The target is a Dabb family protein, and the sequence used here may represent just one domain of it.

Target sequence: MIRHIVFWNLKEEAEGKTKEQNAAVIREGLEALVGKVDGLLMAEVRRNFNPGGMDLCLVSEFESKEALNAYQTNPLHVKVKEFVHKVVTDRAVTDCEL

The site consists largely of loops and neighbouring strand residues, with a few helical positions. The binder is a 123-residue nanobody (VHH), numbered sequentially along its chain rather than by an antibody scheme.

Starting binder sequence: QVQLVETGGGLVQAGGSLRLSCAASGSTSGIFIMGWFRQAPGKEREFVATIRLPSGSRYYADSVKGRFTISRDNGKNMVYLQMHSLKPEDTAIYYCAAYARRSGRRSGSTLYWGQGTQVTVSS

In silico complex, binder last:
Amino acid sequence: MIRHIVFWNLKEEAEGKTKEQNAAVIREGLEALVGKVDGLLMAEVRRNFNPGGMDLCLVSEFESKEALNAYQTNPLHVKVKEFVHKVVTDRAVTDCEL
Amino acid sequence: QVQLVETGGGLVQAGGSLRLSCAASGSTSGIFIMGWFRQAPGKEREFVATIRLPSGSRYYADSVKGRFTISRDNGKNMVYLQMHSLKPEDTAIYYCAAYARRSGRRSGSTLYWGQGTQVTVSS
């Protein structure tokens, strides 16, 4: 079982929306993939409440490394990722086994 | 432990209809998503339709919108896929899936699969 953790910084404004509005779009898009992406067991997106650190955090879990690899090219995920790329400035990722 | 059993697959002419059924048994109280995936020969298993429990929200792959309807039978843990206007491209093994909340402190799920049922659409 794989934990996939991603942090993002968001643009203050992008796609005609505020940072907070874009964070909500990302959250809805990624969390909705549970039940649609094979082997995706959990996706939770949360806003950082501290003034330091990165703006947004995804915590997700996959059945296997193979499921995580397939997720990268899954058309439903790719559609969300295209939006993410328009509204983020920085990304950090950690993949670990559970 | 959840067990899933699909029924209703078979051979049908293009433009025809089929109804798939999936029964969940065992430790079913934690199930919060049920649905259907399919796998055509040489392709990865792909999402078809899911229903969230208890809200009843339904989601469909673009390729089946307007032709397929997912529904459930409350209290019996039954999920149905009504398929209309079937195309040769719909030929696949159809798998029932259930997402059950893991016990304990984890917020994730355990994903259960049925054995699959063959749907073959001839031209």
């Amino acid at each position: 079982m794989i934990r996939h953790i991603v942090f993002w910084n968001l643009k203050e404004e992008a796609e005609g929306k505020t940072k907070e509005q874009n964070a909500a779009v990302i959250r809805e898009g990624l969390e909705a993939l549970v039940g649609k992406v094979d082997g995706l067991l959990m996706a939770e997106v949360r806003r950082n409440f501290n003034p330091g650190g990165m703006d947004l955090c995804l915590v997700s879990e996959f059945e296997s490394k193979e499921a995580l690899n397939a997720y990268q090219t899954n058309p439903l995920h790719v559609k969300v990722k295209e939006f993410v790329h328009k509204v983020v400035t920085d990304r950090a990722v950690t993949d670990c086994e559970l | 432990q959840v067990q899933l059993v699909e029924t209703g697959g078979g051979l049908v002419q293009a433009g025809g209809s089929l109804r798939l059924s999936c029964a969940a048994s065992g430790s079913t109280s934690g199930i919060f998503i049920m649905g259907w995936f399919r796998q055509a020969p040489g392709k990865e298993r792909e999402f078809v339709a899911t229903i969230r429990l208890p809200s009843g929200s339904r989601y469909y792959a673009d390729s089946v919108k307007g032709r397929f309807t997912i529904s459930r039978d409350n209290g019996k843990n039954m999920v149905y896929l009504q398929m209309h206007s079937l195309k040769p491209e719909d030929t696949a093994i159809y798998y029932c899936a259930a997402y059950a909340r893991r016990s304990g402190r984890r917020s994730g799920s355990t994903l259960y699969w049925g054995q699959g049922t063959q749907v073959t659409v001839s031209s």

At the outset, the binder's CDRs and framework cover the target loop carrying Val34, Gly35, Lys36 and Asp38, while CDR3 also reaches the target's Met1, Leu41, Glu61 and Glu63. All structures and binding outcomes here are in silico predictions, not measurements. Each variant is compared with the parent sequence, meaning the best design up to that point.

S109A alters a CDR3 serine that hydrogen bonds to the backbone of target Leu41. The variant is predicted to bind more strongly than the parent sequence, and the mutation is carried forward. Ala109 bonds to Leu41 backbone to backbone, which suggests that the hydroxyl is dispensable and that a small side chain lets the two main chains meet.

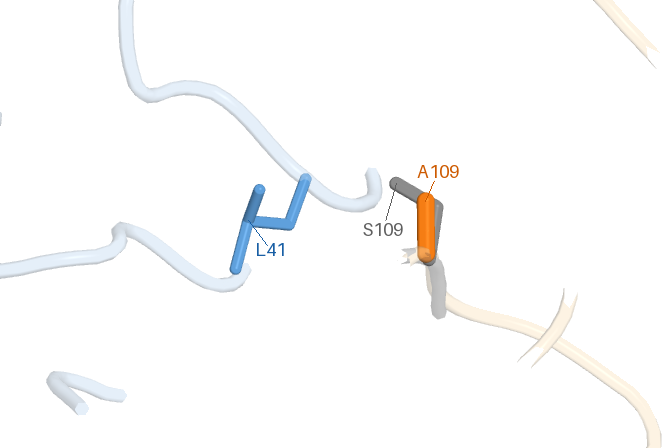
S109A beside target Leu41, with the old side chain in gray, the new one in orange and the target in blue. Throughout, dashed lines are the polar contacts of just the one model drawn; only those that persist from model to model count as bonds in the text.

R102G removes a CDR3 side chain that rests against target Met1 and forms a salt bridge with target Glu61. In silico, this should lower affinity sharply, so Arg102 stays. The variant cannot be placed reliably on the target. Loss of the charge pair is a plausible cause, perhaps compounded by the flexibility of glycine.

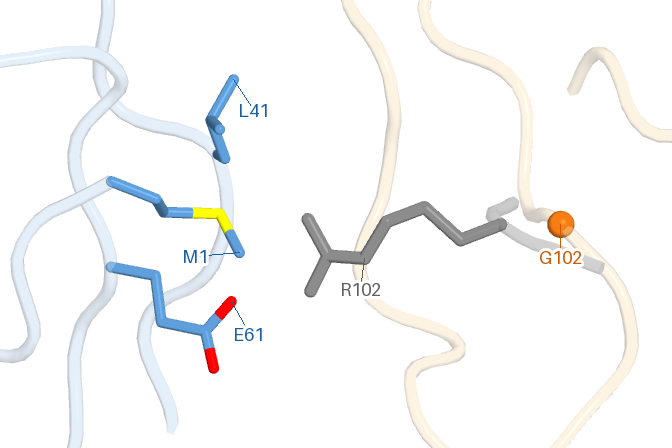
R102G laid onto the parent's pose, with target Met1, Leu41 and Glu61.

Y59D replaces a CDR2 tyrosine that lies against target Lys36. Modeling suggests that the binder gains affinity, and Asp59 joins Ala109 in the parent sequence. The aspartate keeps the contact with Lys36 and adds a salt bridge, so the gain probably comes from giving the lysine a partner of opposite charge.

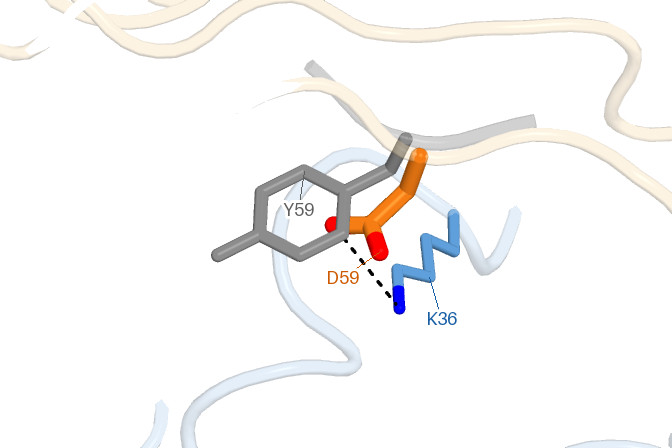
Y59D beside target Lys36.

D59G takes away that aspartate, the binder's salt-bridge partner for target Lys36. The predicted outcome is a less stable complex, and Asp59 is kept. Gly59 only grazes the lysine, and binder Thr50 shifts from target Gly35 to Lys36. Two hydrogen bonds present in the parent also disappear, from binder Arg52 to the backbone of target Ala32 and from binder Ser107 to target Glu44. The salt bridge may therefore help position the wider interface.

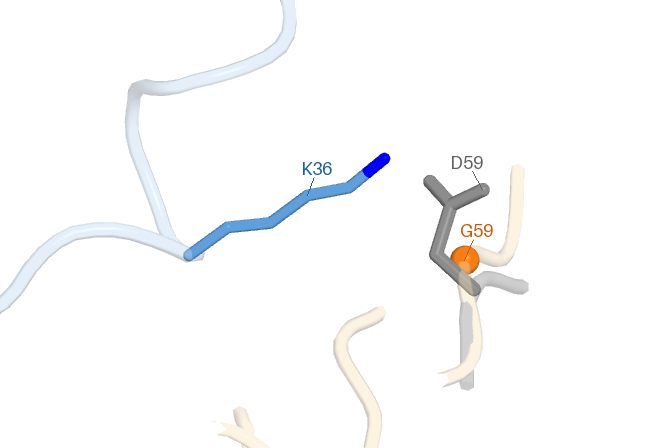
D59G beside target Lys36.

A109L enlarges the binder residue whose backbone pairs with target Leu41. Predicted affinity shows a steep decline from the parent sequence, which keeps Ala109. The backbone bond survives, but binder Arg52 loses its bond to target Ala32, and binder Tyr99 parts from target Val34. The added bulk seems to disturb how the binder sits without earning a new contact.

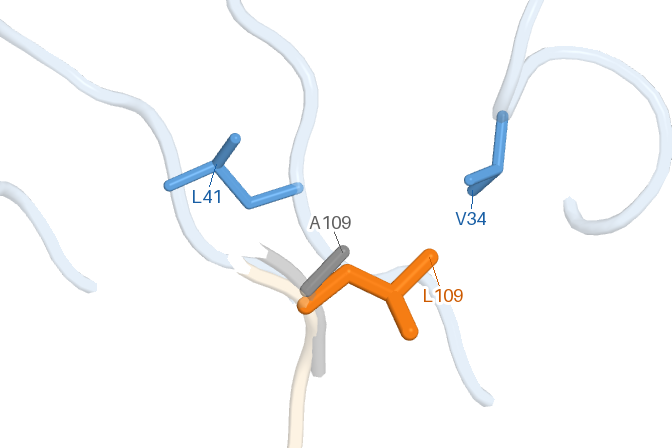
A109L with target Val34 and Leu41.

I33A shortens a CDR1 isoleucine that covers target Val34 and Gly35. According to the prediction, this variant binds far worse than the parent sequence, and it is dropped. No dependable arrangement of the complex emerges. Glycine leaves the target backbone open to close packing, and alanine is probably too short to take advantage of it.

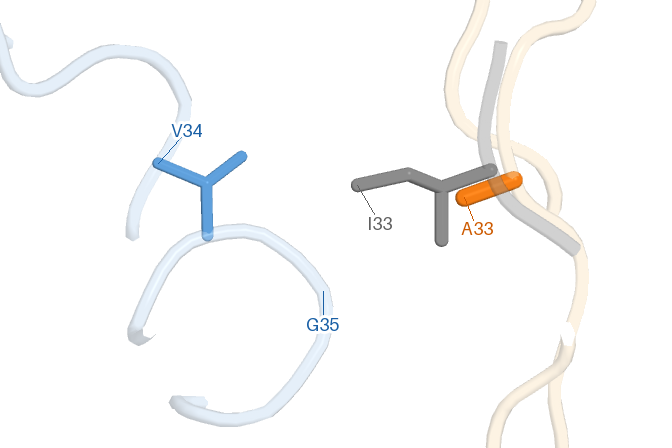
I33A with target Val34 and Gly35.

D59I puts a branched hydrocarbon in place of the binder aspartate paired with target Lys36. The variant is predicted to show much weaker binding, so the parent sequence stands. Ile59 still touches the lysine, but the salt bridge is gone, as is the bond from binder Arg52 to target Ala32. Tyrosine, glycine and isoleucine all trail aspartate in the predictions, which points to charge as the useful property here.

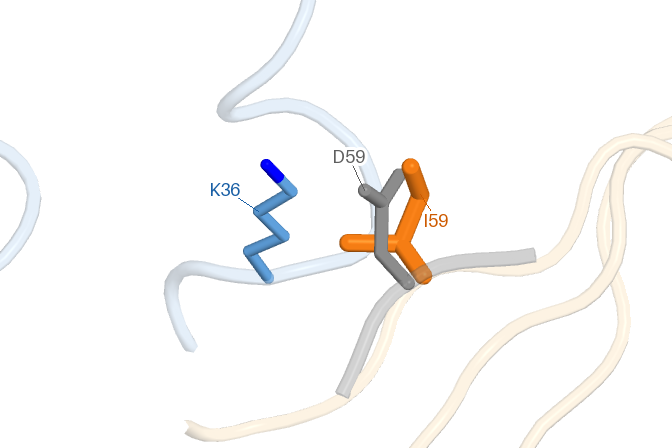
D59I beside target Lys36.

R102M exchanges the binder arginine that bridges to target Glu61 for a long, neutral side chain. In silico, the mutation should lower affinity, and it is not retained. Met102 finds no lasting partner, and the binder loses the hydrogen bonds from Ser107 to target Glu44 and from Ala109 to target Leu41. Length alone appears insufficient, and the charge pair may anchor this part of CDR3.

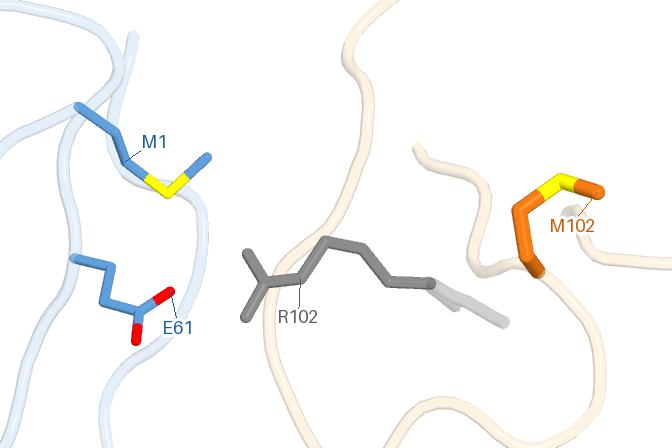
R102M with target Met1 and Glu61.

I33L and L111F together change the CDR1 isoleucine over target Val34 and Gly35 and the CDR3 leucine against target Glu63. Modeling suggests a large loss of affinity, and neither mutation is kept. The binder's placement is too uncertain for contacts to be read. Altered branching at position 33 or the larger ring at 111 could be responsible, and the pair does not separate them.

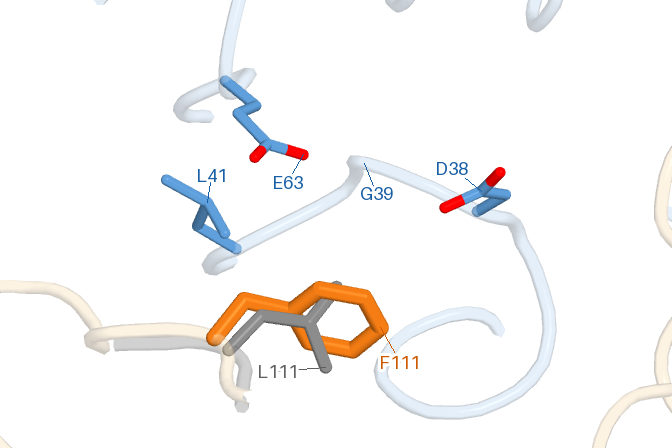
L111F with target Asp38, Gly39, Leu41 and Glu63.

G108D adds an acidic side chain to a CDR3 glycine that only brushes target Leu41 and Met42. The computed outcome is a strongly destabilized complex, so Gly108 remains. Asp108 makes no consistent target contact, and its neighbours Ser107 and Ala109 lose their hydrogen bonds to target Glu44 and Leu41. The loop may need a conformation that glycine adopts most easily.

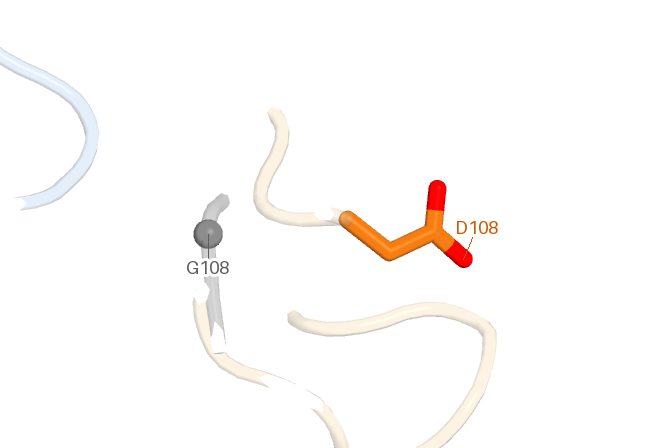
G108D with the parent laid onto the new pose and no target residue near enough to be drawn.

G108L gives the same glycine, at the fringe of target Leu41 and Met42, a hydrophobic side chain. Expected affinity falls far below that of the parent sequence, which again stands. Leu108 reaches target Met1, yet the same flanking hydrogen bonds break. Since acidic and nonpolar replacements do similar damage, the likelier constraint is space or backbone geometry.

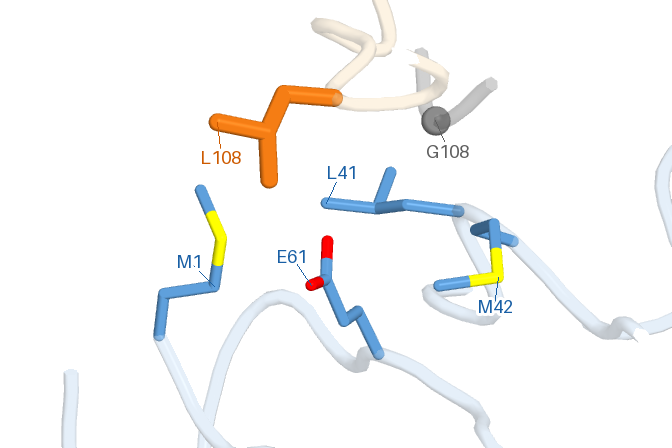
G108L with target Met1, Leu41, Met42 and Glu61.

F32L and A109Q alter a CDR1 phenylalanine in marginal contact with target Val34 and the CDR3 alanine bonded to target Leu41. According to the prediction, the variant binds much worse than the parent sequence, and both mutations are discarded. There is no trustworthy pose to inspect. Crowding by Gln109 would agree with A109L, but a contribution from Leu32 cannot be excluded.

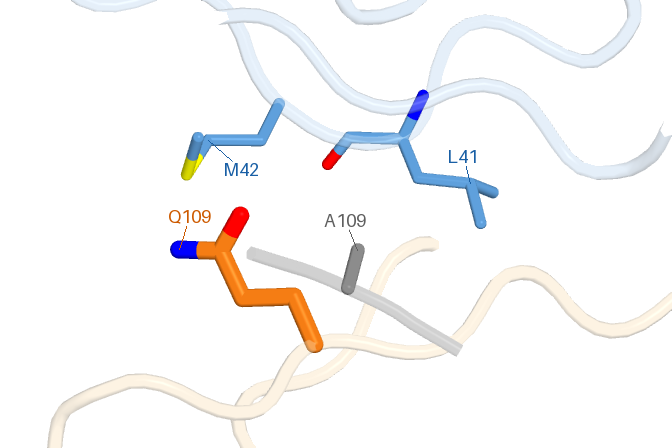
A109Q laid onto the parent's pose, with target Leu41 and Met42.

R102L and A109Y replace the binder's partners for target Glu61 and Leu41, respectively. This variant is expected to bind far more weakly, leaving the parent sequence unchanged. Leu102 has no stable hold on the target. Tyr109 lies against target Leu41 and Met42 in place of the backbone bond, and binder Ser107 releases target Glu44. The new packing apparently cannot offset the missing polar contacts, though each mutation's share is unknown.

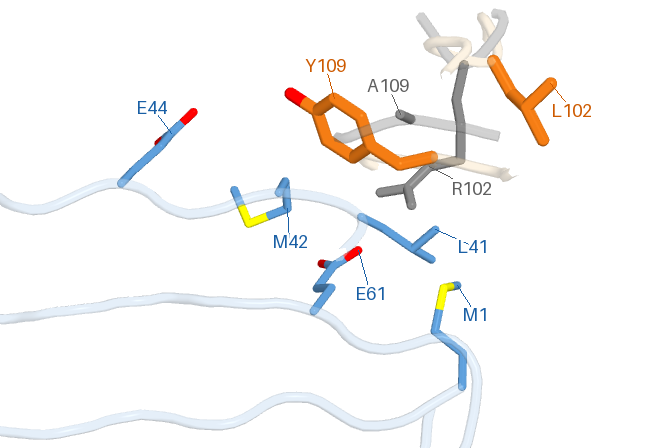
A109Y and R102L with target Met1, Leu41, Met42, Glu44 and Glu61.

L111H introduces an imidazole ring where the binder's leucine leans on target Glu63. In silico, it should reduce affinity greatly, and it is set aside. His111 makes only glancing contact with target Asp38, Leu41 and Glu63, while the bond from binder Ser107 to target Glu44 is lost. The rigid ring may be poorly shaped either to pack here or to hydrogen bond with the nearby acids.

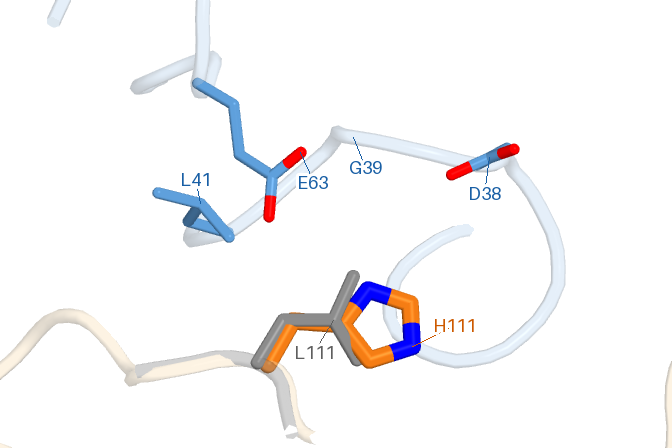
L111H with target Asp38, Gly39, Leu41 and Glu63.

Y99R swaps a CDR3 tyrosine lying over target Val34 and Gly35 for arginine. Modeling suggests that the binder loses much of its affinity, so Tyr99 is retained. With no reliable pose, contacts cannot explain the result. A flat ring probably suits this uncharged patch better than a flexible cation, especially with target Lys36 close by.

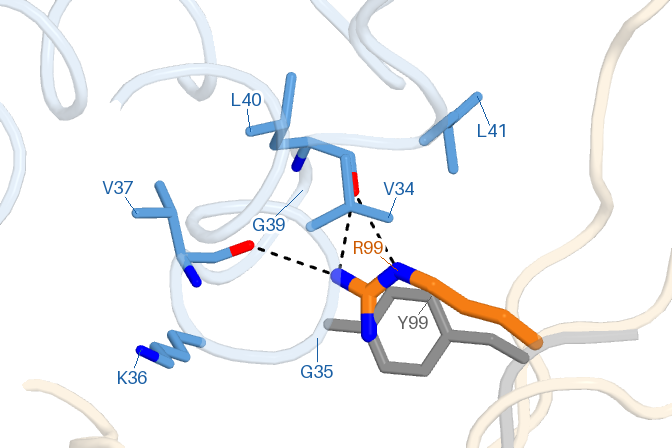
Y99R with target Val34, Gly35, Lys36 and nearby residues.

T50N and L111S change a CDR2 threonine that touches target Gly35 and the CDR3 leucine against target Glu63. The predicted outcome is a more stable complex, and both mutations enter the parent sequence. Asn50 hydrogen bonds to the backbone of Gly35, and Ser111 to Glu63. Meanwhile, target Val34 loses its packing with binder Ile33 and Tyr99 and its backbone bond with binder Arg52. The new hydrogen bonds seem to outweigh those losses, and serine may fit where histidine does not, but neither mutation can be credited alone.

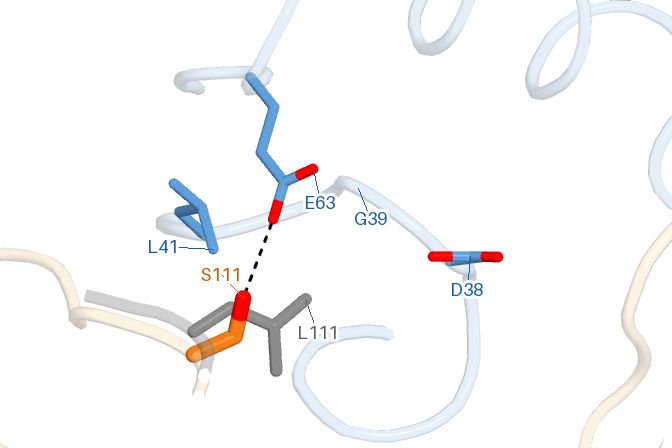
L111S with target Asp38, Gly39, Leu41 and Glu63.

The best design overall combines T50N, Y59D, S109A and L111S. It is predicted to bind far better than the starting nanobody, and its interface is modelled with confidence.

Final binder sequence: QVQLVETGGGLVQAGGSLRLSCAASGSTSGIFIMGWFRQAPGKEREFVANIRLPSGSRDYADSVKGRFTISRDNGKNMVYLQMHSLKPEDTAIYYCAAYARRSGRRSGATSYWGQGTQVTVSS

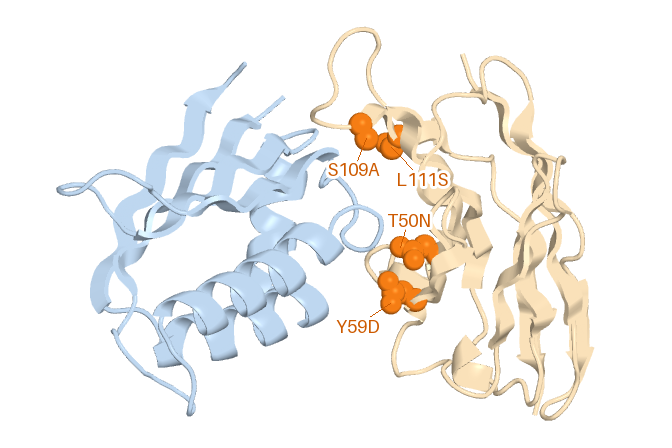
The whole final complex, with the target in pale blue, the binder in pale orange and the side chains that differ from the start as orange spheres.

The predictions favor a binder that answers this target's charges, with Asp59 facing target Lys36 and Arg102 facing target Glu61. Over target Gly35, they favor the bulk of binder Ile33 and the aromatic ring of Tyr99. The framework also contributes, although it is not varied here: binder Arg45 forms a salt bridge with target Asp38, and Phe37, Phe47 and Trp113 rest against the same loop.

Along the target strand, the preference is for small CDR3 residues. Binder Gly108 and Ala109 appear to let the main chain pair with target Leu41 while Ser107 reaches target Glu44. Compact hydrogen-bonding side chains, Asn50 toward target Gly35 and Ser111 toward target Glu63, are favored as a pair. The predictions argue against neutral replacements at binder positions 59 and 102, a side chain at 108, bulk at 109, truncation at 33, arginine at 99 and histidine at 111.